# Designing a nanobody against the bacterial Rho-binding antiterminator

Target, the Rho-binding antiterminator: MSRISQDDVGRCDFLDVLEEAVTRGRPVAVQLRAGETFIDQLLDVLTENGDEFAVFRQHDRVSIGEISAVSRPEPSRAP

Starting nanobody: QVQLQESGGGLVQPGGSLRLSCAASGTSSSLYVMGWYRQAPGKERELVASITRRDRTIYAESVEGRFTISRDNVKNTLYLQMNSLKPEDTAMYYCRDIFYNSWGQGTQVTVSS

The predicted pose of the binder on its target:
């Protein structure tokens, strides 16, 4: 599935993609600017003291500015 | 630092109910995203339920329909109502402030005849 880059779409559109993932309750594949990647369920997107954060089920929260891109993880196939 | 203290665990028969409480205190006591996790012996810690600041809730499939997460923002307290308890619900239950990644020390729930 298509990769959505924050640099390509801009902060506002990127946040909209994240909010949709929260609403649907589906996991996302996250690529950090530092190079780390992981798959996790996005629980919320919120603002704390003027900074925006993505909050995950298993991983520590990440500032939105630290995220390079998100994508749909490789879909789980029917067994 | 946010300090979390669970209470309400105990021994209960299958089909019984328990209500867990988690009192939050400290200089960073905002409850942005909170959750209950559990860990049975020999298993990894797993999310049981979470609740966001806007009261969106998520439940593990194994507990959906039986457990209800809620909170009281005036008391800074998170709750887990556990109904129709089964032996497989036996675990140490932990409160977590997911935003700050702070954990309580846990409260034991044992479901046994």
């Amino acid at each position: 599935m298509s990769r959505i880059s924050q640099d390509d779409v801009g902060r506002c559109d990127f946040l909209d993609v994240l909010e949709e993932a929260v609403t649907r309750g589906r996991p996302v594949a996250v690529q950090l600017r530092a190079g780390e990647t992981f798959i996790d369920q996005l629980l919320d997107v919120l603002t704390e003291n003027g900074d925006e954060f993505a909050v995950f089920r298993q991983h520590d929260r990440v500032s939105i500015g630290e995220i390079s891109a998100v994508s749909r993880p490789e879909p789980s196939r029917a067994p | 630092q946010v300090q979390l203290q669970e209470s309400g665990g105990g021994l209960v028969q299958p089909g019984g109910s328990l209500r867990l409480s988690c009192a939050a205190s400290g200089t960073s006591s905002s409850l942005y995203v909170m959750g209950w996790y559990r860990q049975a012996p020999g298993k990894e810690r797993e999310l049981v339920a979470s609740i966001t600041r806007r009261d969106r809730t998520i439940y593990a499939e194994s507990v959906e329909g039986r457990f209800t997460i809620s909170r009281d923002n005036v008391k800074n307290t998170l709750y887990l109502q556990m109904n129709s308890l089964k032996p497989e619900d036996t675990a140490m239950y932990y409160c977590r402030d997911i935003f700050y990644n702070s954990w309580g020390q846990g409260t034991q729930v044992t479901v046994s005849s």

All structures and all effects on binding described here are computed, not measured.

## Candidate 1

Q: In the binder's CDR1, Y32 rests against target L46 and E48, and V33 against target L43, D44 and V55. What do Y32→M and V33→K do to binding?

A: Predicted binding is badly impaired, and no reliable complex emerges. A charge may be unwelcome beside the target's nonpolar L43 and V55, though either mutation could be responsible. The starting design remains the parent.

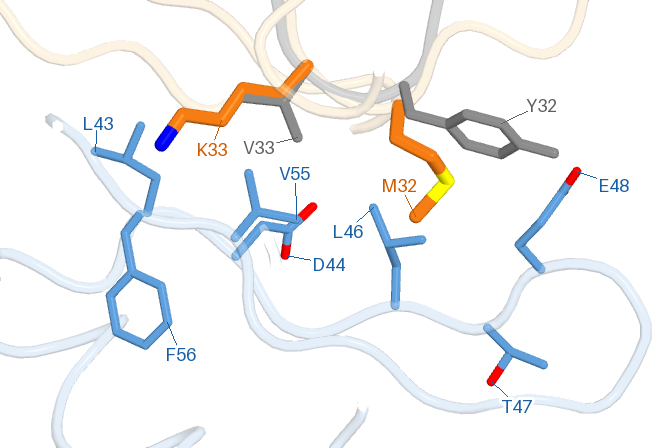
V33→K and Y32→M are overlaid on the parent's pose near target L43, D44, L46 and E48, with old side chains gray, new ones orange and target residues blue. In every panel, a dashed line is a polar contact in that particular model; a bond that most other predictions lack is treated as absent in the text.

## Candidate 2

Q: Binder R56 in CDR2 touches target V22. F99 in CDR3 nestles among target L46, E48, F53, V55 and R61, its backbone hydrogen-bonding to R61. Do R56→G and F99→Y enhance affinity?

A: No, predicted affinity is greatly diminished, and the binder's placement is uncertain. Glycine removes a contacting side chain, and tyrosine's hydroxyl may be hard to accommodate.

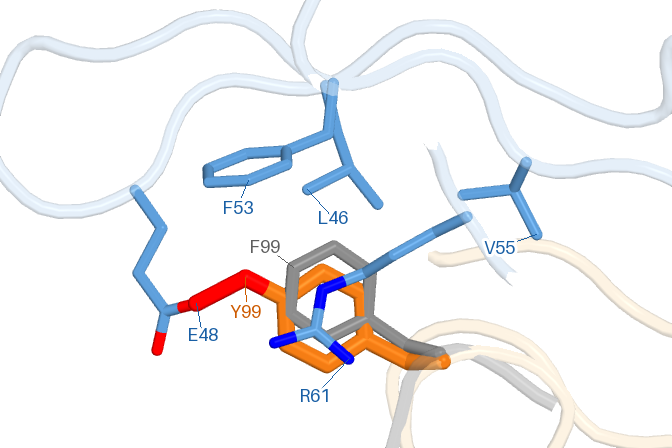
F99→Y is shown among target L46, E48, F53, V55 and R61.

## Candidate 3

Q: Binder I58 in CDR2 only grazes target Q41 and L43, while F99 lies between target L46 and R61. Do I58→A and F99→P affect binding?

A: They seem to: modelled binding weakens sharply, with no dependable pose. Proline is the likelier cause, since it constrains the backbone at a residue that hydrogen-bonds to the target.

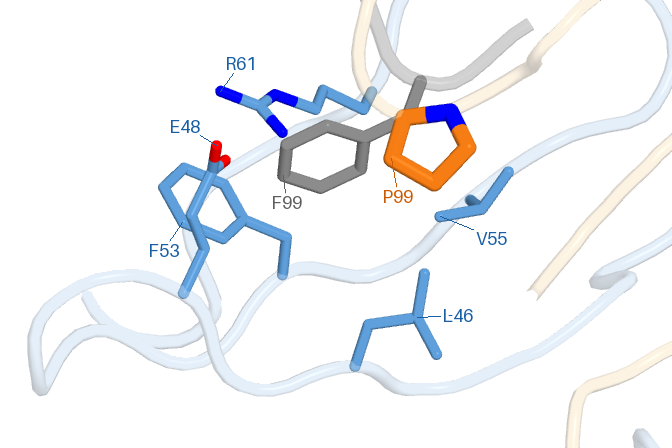
F99→P appears with target L46, E48, F53, V55 and R61.

## Candidate 4

Q: Binder T52 in CDR2 leans on target D44, and Y100 in CDR3 hydrogen-bonds to target E48. What follows from T52→F and Y100→W?

A: Binding is predicted to be much poorer, and the pose is unresolved. Phenylalanine may be too bulky and nonpolar beside the aspartate, while tryptophan lacks tyrosine's hydroxyl.

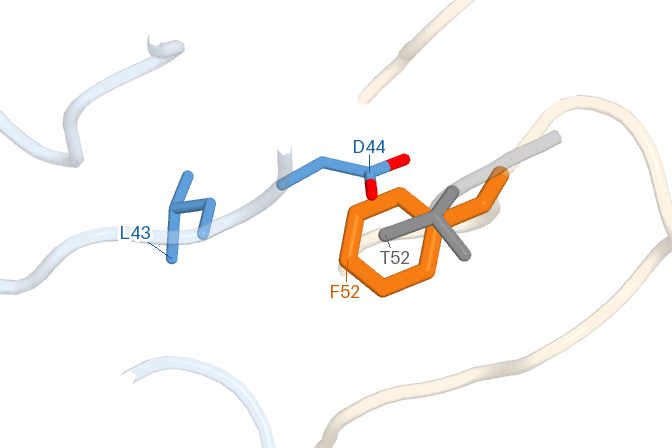
T52→F is drawn beside target L43 and D44.

## Candidate 5

Q: Binder Y32 contacts target L46 and E48, and I58 skims target Q41 and L43. Do Y32→K and I58→T raise affinity over the parent?

A: Yes, predicted affinity is enhanced. K32 keeps the packing and adds a salt bridge to target E48, while T58 stays peripheral. The charge pair probably explains the gain, although it is not tested alone. Both mutations pass into the new parent.

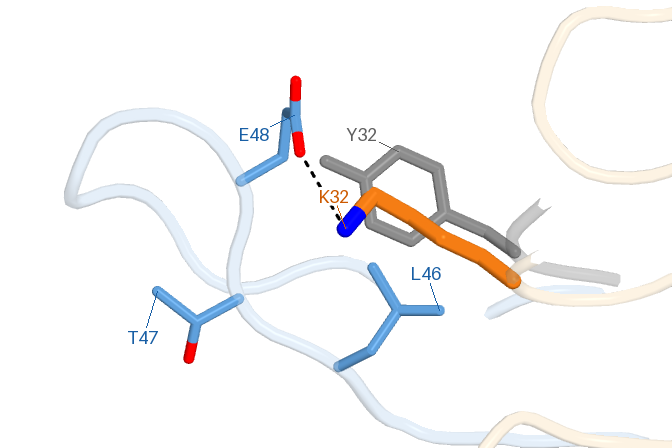
Y32→K is shown with target L46, T47 and E48.

## Candidate 6

Q: Binder T58 scarcely reaches target Q41 and L43, and I98 in CDR3 sits on target L43 and V55. Do T58→R and I98→M make a difference?

A: Apparently so: computed binding falls steeply, without a trustworthy pose. Arginine may crowd the interface edge, or flexible methionine may pack less firmly, but the contacts cannot settle this.

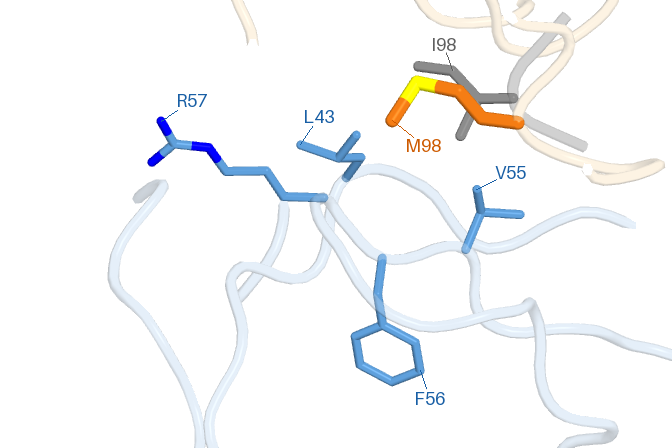
I98→M appears near target L43, V55, F56 and R57.

## Candidate 7

Q: Binder K32 pairs with target E48, and V33 lies against target D44 and V55. How does binding fare with K32→L and V33→I?

A: It is severely impaired in the prediction, and no clear pose forms. Leucine cannot make the salt bridge, and the space around valine may not admit even one more carbon.

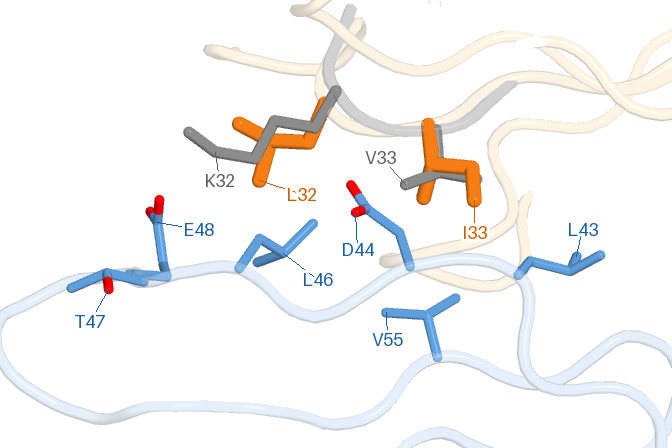
K32→L and V33→I are drawn with target L43, D44, L46, E48 and V55.

## Candidate 8

Q: Binder T52 touches target D44, and F99 contacts target L46, E48, F53, V55 and R61. Is affinity higher with T52→N and F99→L?

A: Yes, it is predicted to rise. N52 still touches D44 and adds a hydrogen bond to the target's L43 backbone. L99 gives up packing against F53, V55 and R61, but keeps L46, E48 and its backbone bond to R61.

Elsewhere, binder V33 regains target L43, the backbone of binder R53 bonds to target D44, and binder Y100 settles against target E48. Together the mutations may let the loops seat better, and both are carried forward.

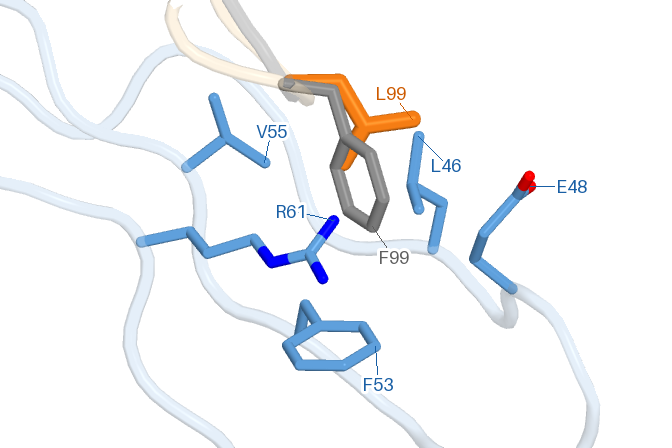
F99→L is shown among target L46, E48, F53, V55 and R61.

## Candidate 9

Q: Binder K32 forms a salt bridge with target E48, and V33 fits against target L43, D44 and V55. Do K32→I and V33→Y alter binding?

A: They seem to: predicted binding is far weaker, with no convincing placement. Losing the charge pair and forcing a ring into valine's space could each contribute.

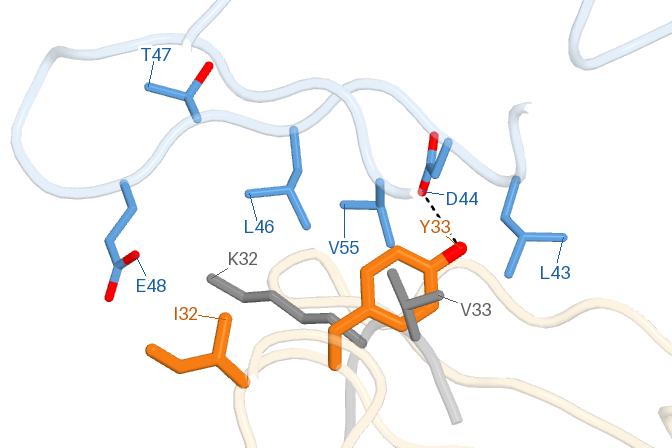
K32→I and V33→Y appear beside target L43, D44, L46, E48 and V55.

## Candidate 10

Q: Binder N52 bonds to the target's L43 backbone, while R56 lies along target helix residues V22 and T23 and bonds to the T23 backbone. What is the effect of N52→R and R56→N?

A: Modelled binding suffers heavily, and the complex is poorly defined. The exchange may leave position 52 too long for its site and position 56 too short to reach the helix.

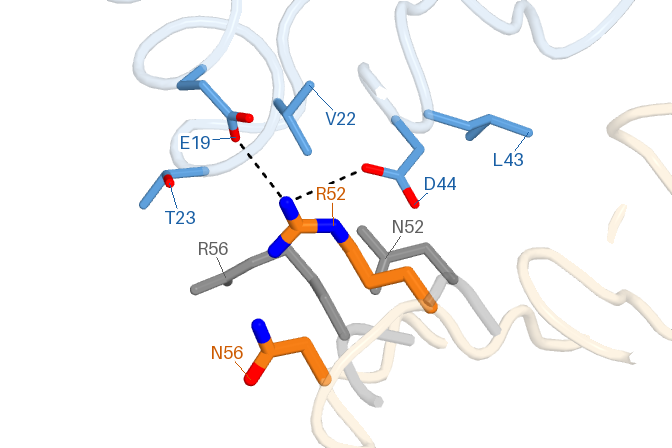
N52→R and R56→N are drawn with target E19, V22, T23, L43 and D44.

## Candidate 11

Q: In the binder's CDR2, S50 brushes target L43, and T58 brushes target Q41 and L43. Do S50→L and T58→S enhance affinity?

A: No, predicted affinity is comparable. L50 packs against target L43 and R57, but binder framework residue Y37 loses its hydrogen bond to the R57 backbone. Gain and loss may cancel, and the parent is retained.

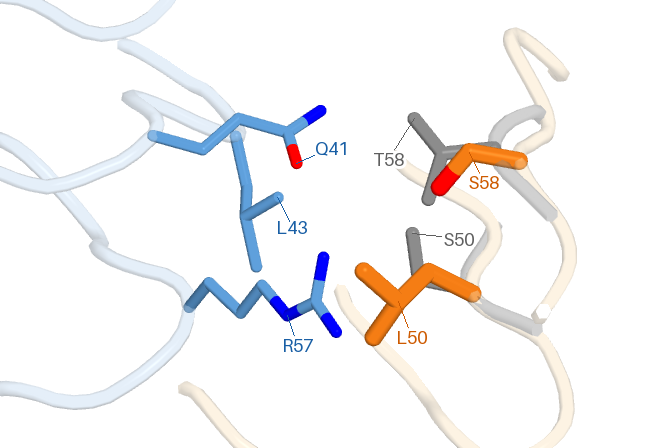
S50→L and T58→S are shown near target Q41, L43 and R57.

## Candidate 12

Q: Binder S50 hardly meets target L43, whose backbone bonds to binder N52. Do S50→R and N52→Q affect binding?

A: It appears so: computed binding weakens drastically, and no pose is credible. Arginine could be repelled by target R57, and glutamine's extra length could misplace the hydrogen-bonding amide.

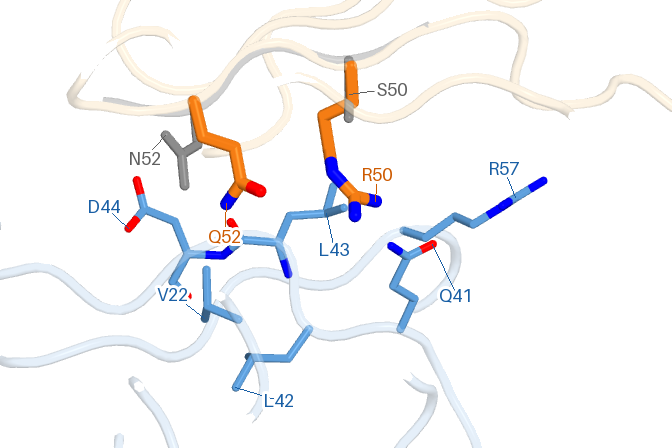
S50→R and N52→Q are overlaid on the parent's pose near target L43, D44 and R57.

## Candidate 13

Q: Binder T58 sits at the interface rim, while L99 contacts target L46 and E48 and bonds through its backbone to target R61. What happens with T58→M and L99→T?

A: Predicted binding is greatly impaired. M58 gains packing against target G25, Q41 and L43, but T99 keeps only L46, and binder K32 loses its salt bridge. Extra contact at the rim apparently cannot repay these losses around target E48.

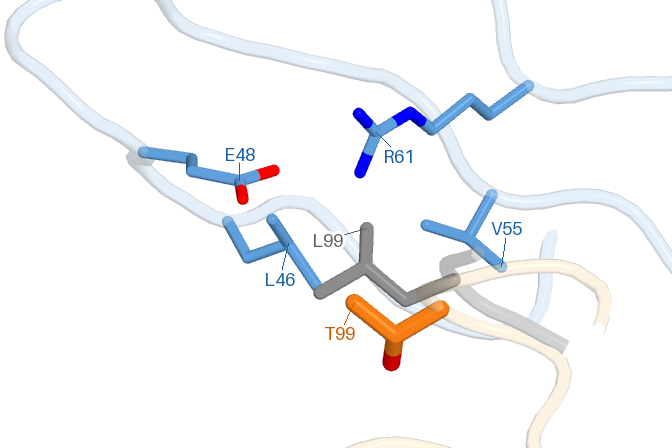
L99→T appears with target L46, E48, V55 and R61.

## Candidate 14

Q: Binder R56 holds target V22 and T23, and Y100 packs against and hydrogen-bonds to target E48. Do R56→K and Y100→E improve on the parent's affinity?

A: No, expected affinity is diminished. K56 retains only packing against T23. E100 forms a salt bridge with target R61 but brings a negative charge close to E48. That repulsion and the looser hold on the helix probably outweigh the new pairing.

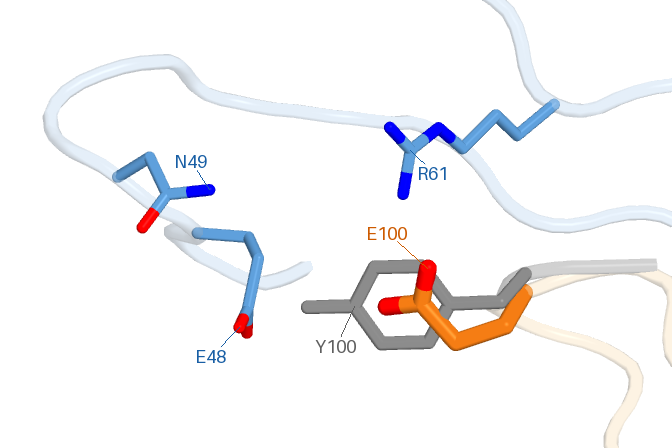
Y100→E is drawn beside target E48, N49 and R61.

## Candidate 15

Q: Binder K32 pairs with target E48, and T58 lightly touches target Q41 and L43. Do K32→Y and T58→Q change binding?

A: They seem to: predicted binding drops a long way, leaving the pose in doubt. Restoring tyrosine forfeits the salt bridge, but the starting design tolerates that residue, so glutamine may share the blame.

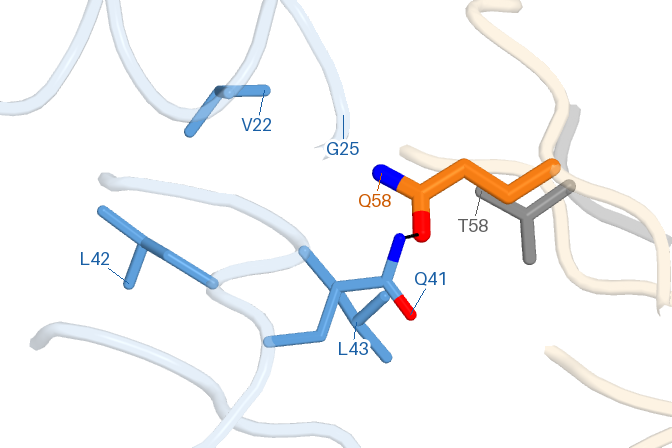
T58→Q is shown near target G25, Q41 and L43.

## Candidate 16

Q: Binder R53 in CDR2 makes a salt bridge and a backbone hydrogen bond with target D44, bonds to the target's V45 backbone and touches L46. Binder I98 rests on target L43 and V55. What do R53→S and I98→F do to binding?

A: Predicted binding improves. S53 keeps the backbone bond and trades arginine's other contacts for a side-chain hydrogen bond to D44. F98 packs against target L43 and R57. Binder K32 gains a bond to the target's T47 backbone, while binder Y37 loses its bond to R57.

The ring's broad face and the compact serine may give a closer fit, though their contributions cannot be separated. Both mutations are kept.

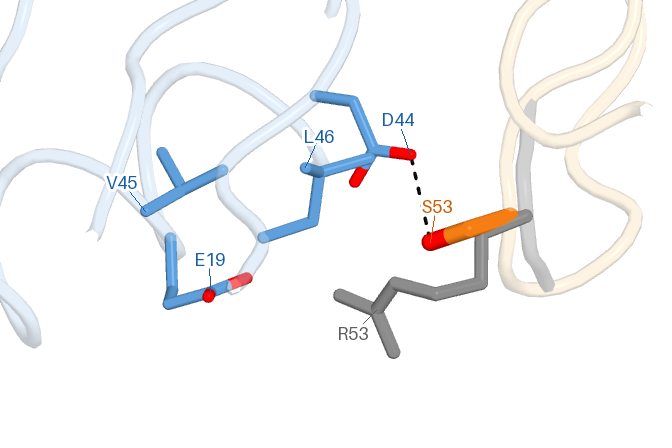
R53→S appears with target E19, D44, V45 and L46.

## What the predictions favor

The best design is candidate 16: QVQLQESGGGLVQPGGSLRLSCAASGTSSSLKVMGWYRQAPGKERELVASINSRDRTTYAESVEGRFTISRDNVKNTLYLQMNSLKPEDTAMYYCRDFLYNSWGQGTQVTVSS

It carries Y32→K, T52→N, R53→S, I58→T, I98→F and F99→L. Its interface is confidently modelled, and it is predicted to bind far better than the starting design.

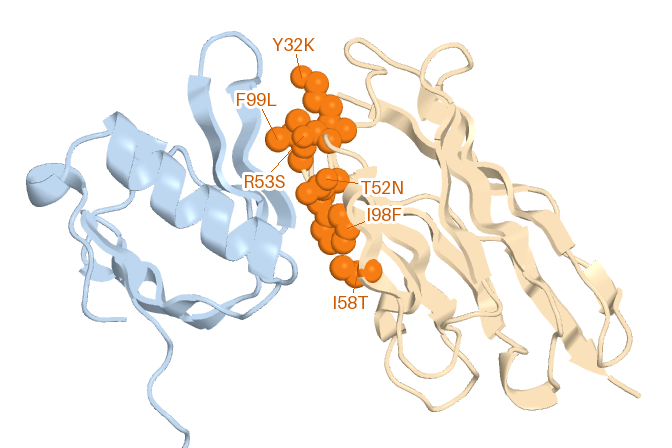
The final complex shows the target in pale blue and the binder in pale orange, with mutated side chains as orange spheres.

The predictions favor a binder that covers the target's nonpolar strand residues L43, L46 and V55 while offering polar partners to the acidic D44 and E48. Because mutations come in pairs, preferences at single positions remain inferences.

In CDR1, that means a positive K32 for target E48 and a small, nonpolar V33. In CDR2, it means short hydrogen-bonding residues at 52 and 53, with R56 reaching the target helix and the unchanged R54 pairing with target E19 and D44. In CDR3, it means hydrophobic F98 and L99, flanked by R96 bonding to the target's R57 backbone and Y100 bonding to target E48.

The predictions disfavor losing the charge at binder position 32, enlarging 33, putting long or bulky residues at 52, shortening 56, using proline or hydroxyl-bearing residues at 99, and placing an acid at 100. Added packing at the peripheral positions 50 and 58 brings no predicted net gain in the pairs tried.